User: How can a small helical binder cover a site that mixes exposed aromatic rings with lysines and arginines? The target is a coenzyme Q-binding protein COQ10 START domain-containing protein from Ascidiaceihabitans.

Target sequence: MPRTVTLTHDYPAPARPVWDIATDIDSYKEAMGKLIVFDGLPSGTISEGQTLDVRVSLFGIMPWQDYSMTVETCDHTAMTFQSDEKGAGIKSWRHHLSVIDTPTGSRLIDSVEIDAGALTFFFAWWAGIVYRARHKPRLRMLARGGWSDSPA

Starting binder, 67 residues: MTFEEFKEEHKEEFELMKEALEDYLDDDPDEFIEDLKDFIENDEDVRAAFDENPEKFLMEFSFPGIN

Predicted structure:
């Protein structure tokens, strides 16, 4: 049975800068830092219909495995994104991302539907870690661009 | 092989994981290790995957969820 995991993260910047770093592939690589290393990931901004076929390694020291993502929809005006991702023991990993403005900045919303068969609950737990792990790096990127924590 | 024996065999990898999690999350990295242990000890499907090939099981943490 598939399981849906939803996470929200607040940022002191308007939605547009947050969306820009979330959809810029080099910024995404920076947000993953030393946790997961990529081979074959291109530069640029993700776009609707794009397929990314890459290899990934935990810390760059564990054996490499294949991973792919297809961008099903990507609306840079509405700041919404939907992908289908595959790799390892995952049967289905369907990720929706949106960024909206708030009175004090913006909110990024991740919603992922996961089917990993008998391991679905385990991968849902891992998804919670992976998506939470991007928040601090993104706060740092926004601060470098002049967007720091809201003063009050 | 017990989870503790596996962790000792791969202590460098587990220390790197804890350092990365500490950098990125406010959570206590030892809580992550305990949750993983609980999965392996108490979830029969996770246990079966771990027993079949512990090295391959550790590789599953490389699934990135791009974006």
């Amino acid at each position: 049975m598939p399981r849906t995991v939803t996470l929200t993260h607040d940022y002191p910047a308007p939605a547009r800068p947050v969306w820009d770093i979330a959809t810029d592939i080099d910024s995404y690589k920076e947000a993953m830092g030393k946790l997961i290393v990529f081979d074959g990931l291109p530069s640029g901004t993700i776009s609707e219909g794009q397929t990314l076929d890459v290899r990934v390694s935990l810390f760059g020291i564990m054996p490499w495995q294949d991973y792919s993502m297809t961008v099903e929809t990507c609306d840079h005006t509405a700041m919404t994104f939907q992908s289908d991702e595959k790799g390892a023991g995952i049967k289905s990993w369907r990720h929706h991302l949106s960024v909206i403005d708030t009175p004090t900045g913006s909110r990024l919303i991740d919603s992922v539907e996961i089917d990993a068969g008998a391991l679905t609950f385990f991968f849902a737990w891992w998804a919670g870690i992976v998506y939470r792990a991007r928040h601090k790096p993104r706060l740092r990127m926004l601060a470098r661009g002049g967007w720091s924590d809201s003063p009050a | 092989m017990t989870f503790e024996e596996f962790k000792e065999e791969h202590k460098e990898e587990f220390e790197l994981m804890k350092e990365a999690l500490e950098d990125y999350l406010d959570d206590d990295p030892d809580e992550f290790i305990e949750d993983l242990k609980d999965f392996i000890e108490n979830d029969e499907d996770v246990r079966a995957a771990f027993d079949e090939n512990p090295e391959k099981f550790l590789m599953e943490f490389s699934f990135p969820g791009i974006n």

Expert: It has to bury greasy surface while keeping nearby charges paired or in water. All structures and outcomes here are computational predictions, with no experimental measurement behind them.

User: What does the binder mutation E19Y do? Glu19, in helix 2, has no steady target contact.

Expert: Predicted binding is reduced. The tyrosine only grazes target Lys34, and binder Asp23 loses its salt bridge to that lysine, which may account for the decline.

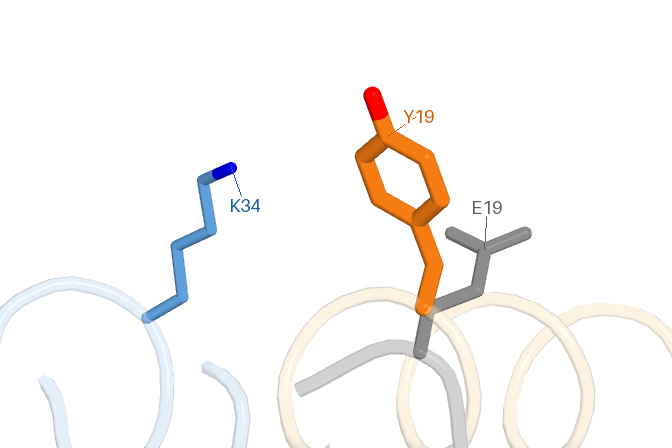
E19Y beside target Lys34, with the old side chain gray, the new one orange and target residues blue. In every panel, a dashed line is a polar contact in that particular model; some don't hold up in repeat predictions, and the text doesn't count them.

User: And D23E? Asp23, also in helix 2, rests against target Lys34 and pairs with its charge.

Expert: This leaves predicted binding essentially unchanged. Glutamate pairs with both Lys34 and Arg140 on the target, but exposed salt bridges compete with water, so another may add little. The starting binder remains the working design.

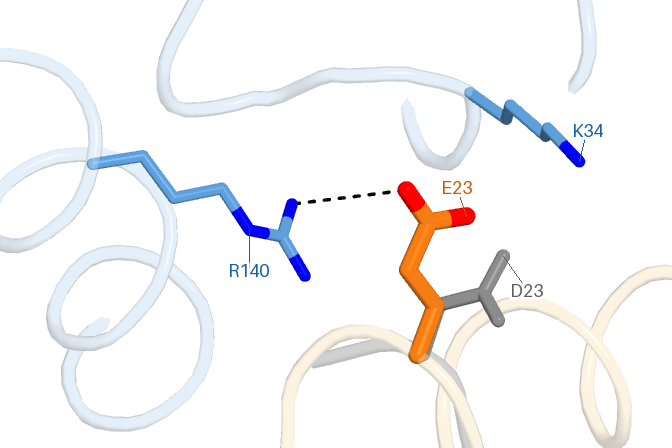
D23E with target Lys34 and Arg140.

User: What about Y24L? Tyr24, in the same helix, lies on target Ala133 and Pro137 and hydrogen-bonds to the Lys34 backbone.

Expert: Predicted binding is improved, and this mutant becomes the working design. Leucine gives up the hydrogen bond but keeps both nonpolar contacts, while binder Asp23 gains a salt bridge to target Arg140. A smaller aliphatic side chain probably fits this patch better.

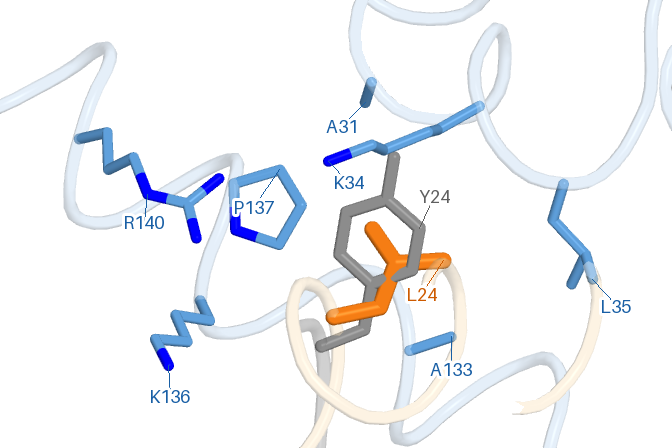
Y24L among target Lys34, Leu35, Ala133, Pro137 and Arg140.

User: How does D27V fare? Asp27, in the loop after helix 2, forms a salt bridge with target Arg132.

Expert: The mutation reduces predicted binding. Valine hardly reaches the arginine and cannot balance its charge, so the lost pairing is the likely cost.

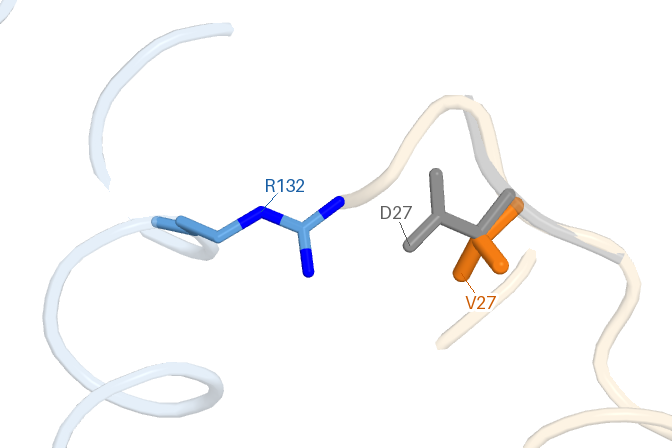
D27V next to target Arg132.

User: And D35E, where Asp35 in helix 3 leans on target Trp125?

Expert: Predicted binding stays about the same. Glutamate keeps the contact and adds a hydrogen bond to the tryptophan, perhaps merely replacing one to water. Asp35 is retained.

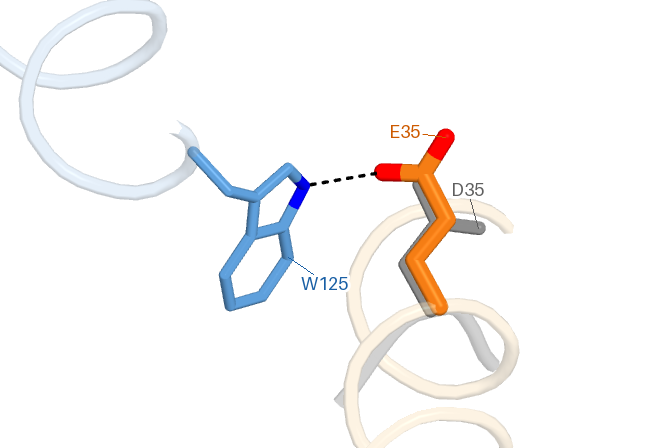
D35E beside target Trp125.

User: What happens with E60L? Glu60, in helix 5, sits against target Phe123.

Expert: The result is improved predicted binding, so Leu60 joins Leu24 in the working design. Leucine contacts both Phe122 and Phe123 on the target. The benefit may come from removing a charge beside these rings while still suiting the helix.

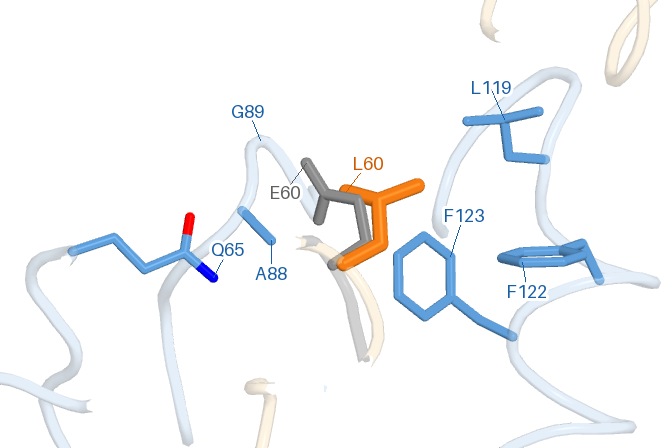
E60L near target Leu119, Phe122 and Phe123.

User: And its neighbor, with M59H? Met59 touches target Met62, Pro63 and Gln65, and its backbone hydrogen-bonds to Gln65.

Expert: Here predicted binding is reduced. Histidine keeps the backbone bond and the Pro63 and Gln65 contacts but loses Met62. A stiffer, more polar ring probably follows this surface less well than methionine does.

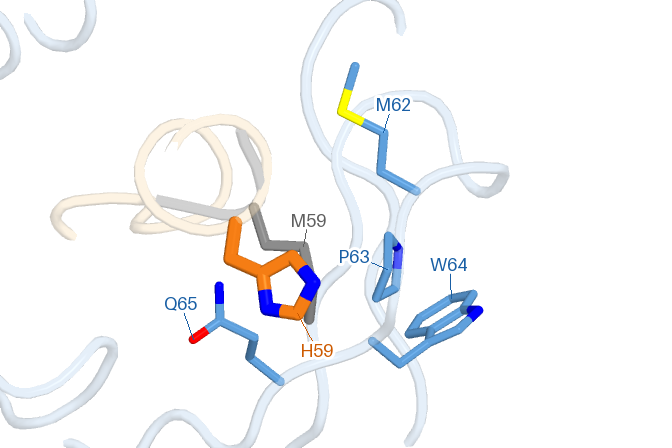
M59H with target Met62, Pro63 and Gln65.

User: What does L60N do, given that Leu60 lies against target Phe122 and Phe123?

Expert: Predicted binding is little changed, although asparagine contacts only Phe123. This suggests that shedding glutamate's charge matters more than adding greasy surface. The working design keeps leucine.

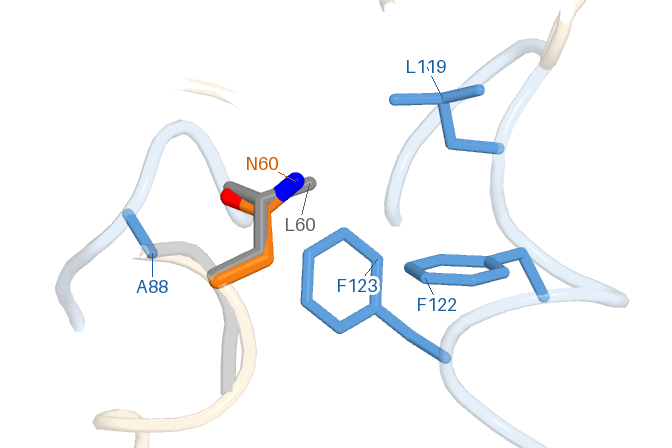
L60N near target Phe122 and Phe123.

User: How about F32L? Phe32, in helix 3, covers target Trp125 and Ile129.

Expert: With this mutant, predicted binding is reduced. Leucine merely brushes those residues and target Arg132, so it seems too small to replace the ring.

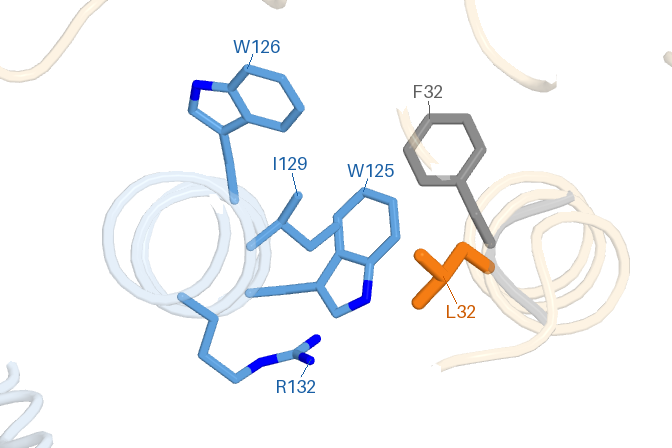
F32L facing target Trp125, Ile129 and Arg132.

User: And D27Y, at the aspartate that pairs with target Arg132?

Expert: Predicted binding is sharply reduced. Tyrosine lies against the arginine without forming a salt bridge, and binder Ala20 and Leu24 lose contact with target Lys34 and Leu35, respectively. As with valine, the missing charge probably hurts, and the extra bulk may also displace helix 2.

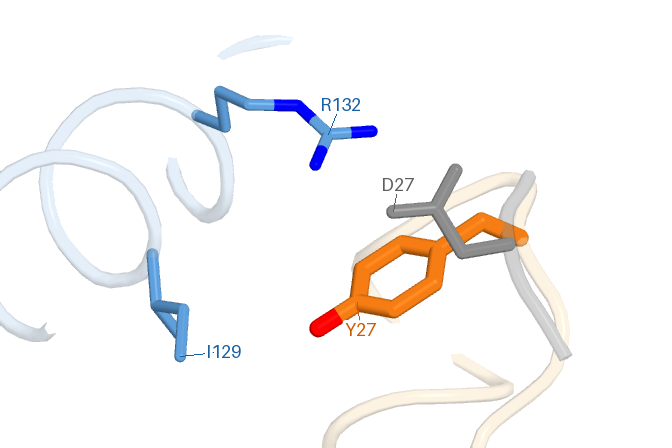
D27Y beside target Ile129 and Arg132.

User: What about F39M? Phe39, in helix 3, meets target Phe121, Phe122 and Trp125.

Expert: It reduces predicted binding. Methionine reaches the same partners, so the contacts alone do not explain this. A rigid ring may fit the aromatic cluster better than a flexible chain.

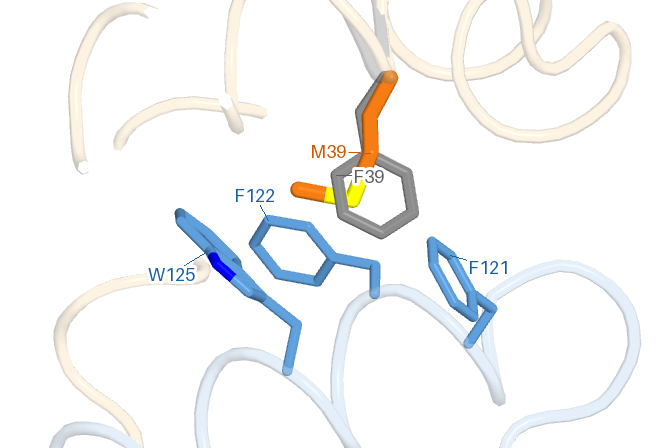
F39M against target Phe121, Phe122 and Trp125.

User: Does the charge reversal E12R matter? Glu12, in helix 2, touches target Ile61.

Expert: Predicted binding is effectively unchanged, and Glu12 stays. Arginine also touches Ile61, a contact that presumably depends on the side chain's carbon stem rather than its charge.

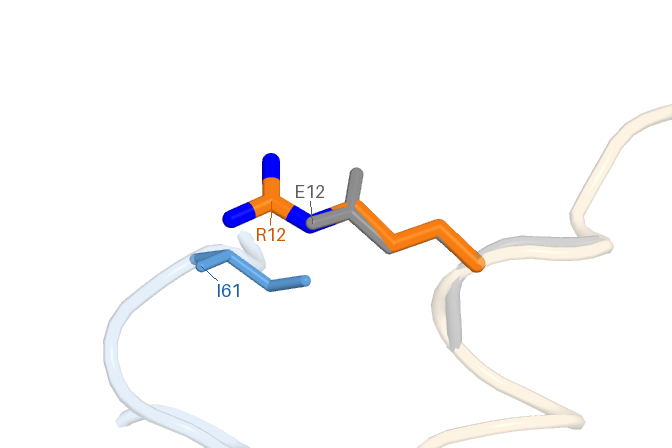
E12R beside target Ile61.

User: And F63M? Phe63, in the C-terminal tail, nestles among target Tyr67, Gly87, Ile90 and Trp93, with a backbone hydrogen bond to Trp126.

Expert: The mutation leaves predicted binding about level. Methionine preserves all of these interactions, suggesting that this pocket accepts a large nonpolar group without a ring. Phe63 is kept.

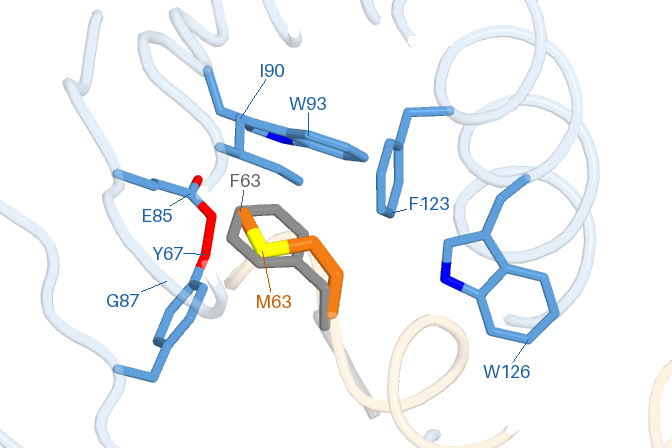
F63M among target Tyr67, Gly87, Ile90, Trp93 and Trp126.

User: What does L60V do to the leucine resting on target Phe122 and Phe123?

Expert: Predicted binding is reduced, though valine still touches both rings. Since asparagine is tolerated, greasiness cannot be the whole story. Valine branches close to the backbone, which may strain the end of helix 5.

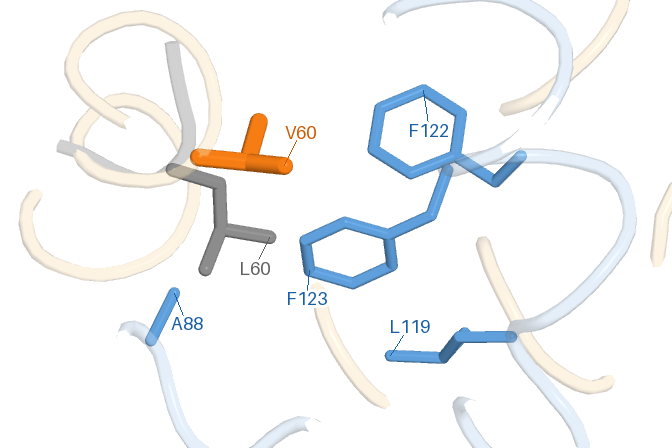
L60V near target Phe122 and Phe123.

User: And N67Q? The C-terminal Asn67 touches target Ile46 and Phe81, hydrogen-bonds to the Ala22 backbone, and bonds through its own backbone to Arg134 and Arg138.

Expert: There is no clear change in predicted binding. Glutamine holds only Phe81 and Arg134, so the other interactions may be dispensable. Asn67 stays in the working design.

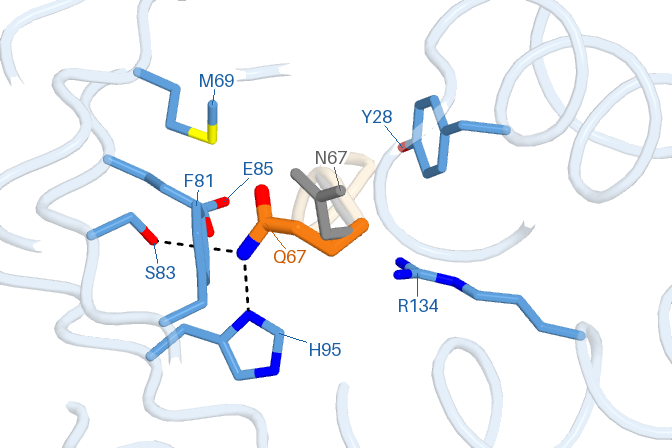
N67Q with target Tyr28, Phe81 and Arg134.

User: How does V46S fare? Val46, in helix 4, presses on target Phe122.

Expert: Reduced predicted binding is the outcome. Serine only skims target Leu119 and Phe122, and is probably too small and polar to cover them.

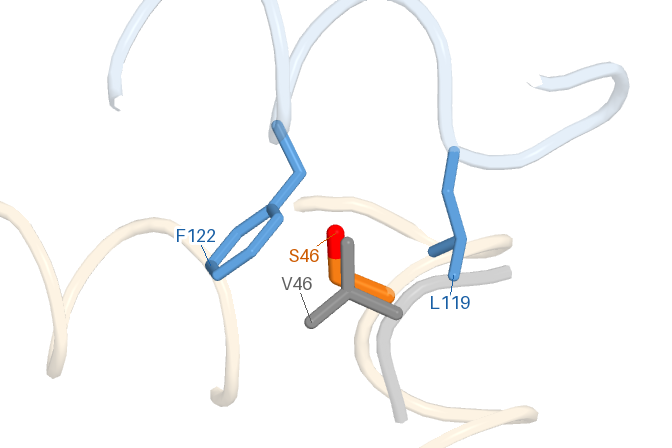
V46S near target Leu119 and Phe122.

User: Which design is best overall?

Expert: The one carrying Y24L and E60L. Its predicted binding is greatly improved over the start, and its interface is modelled with confidence.

Its sequence: MTFEEFKEEHKEEFELMKEALEDLLDDDPDEFIEDLKDFIENDEDVRAAFDENPEKFLMLFSFPGIN

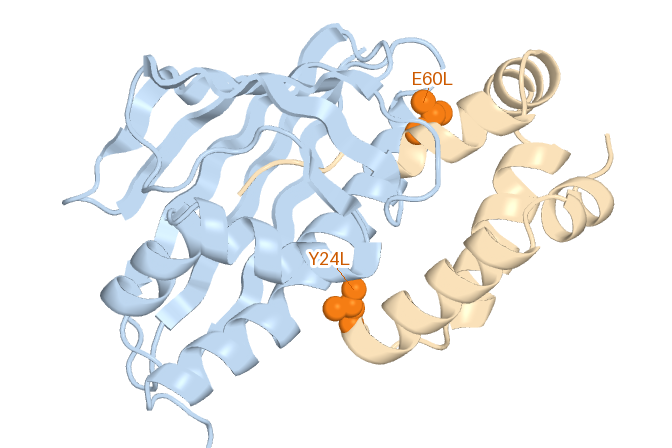
The final complex, with the target pale blue, the binder pale orange and the side chains that differ from the start as orange spheres.

User: So what does this target want from a binder?

Expert: The predictions favor nonpolar cover for the target helix bearing Phe121, Phe122 and Trp125, with aromatic rings at binder positions 32 and 39 and valine at 46. Position 60 does best uncharged, as leucine or asparagine, but not as valine. They also favor leucine over tyrosine at 24, methionine over histidine at 59, and aspartate at 27 to pair with target Arg132.

Binder Phe61 and the tail make extensive modelled contacts, though only tail positions 63 and 67 are probed here, accepting phenylalanine or methionine and asparagine or glutamine, respectively. Either acid serves at 23 and 35, and either charge at 12. The changes to avoid, by these predictions, are tyrosine at 19, smaller side chains at 32, 39 or 46, and above all trading the charge at 27 for a bulky ring.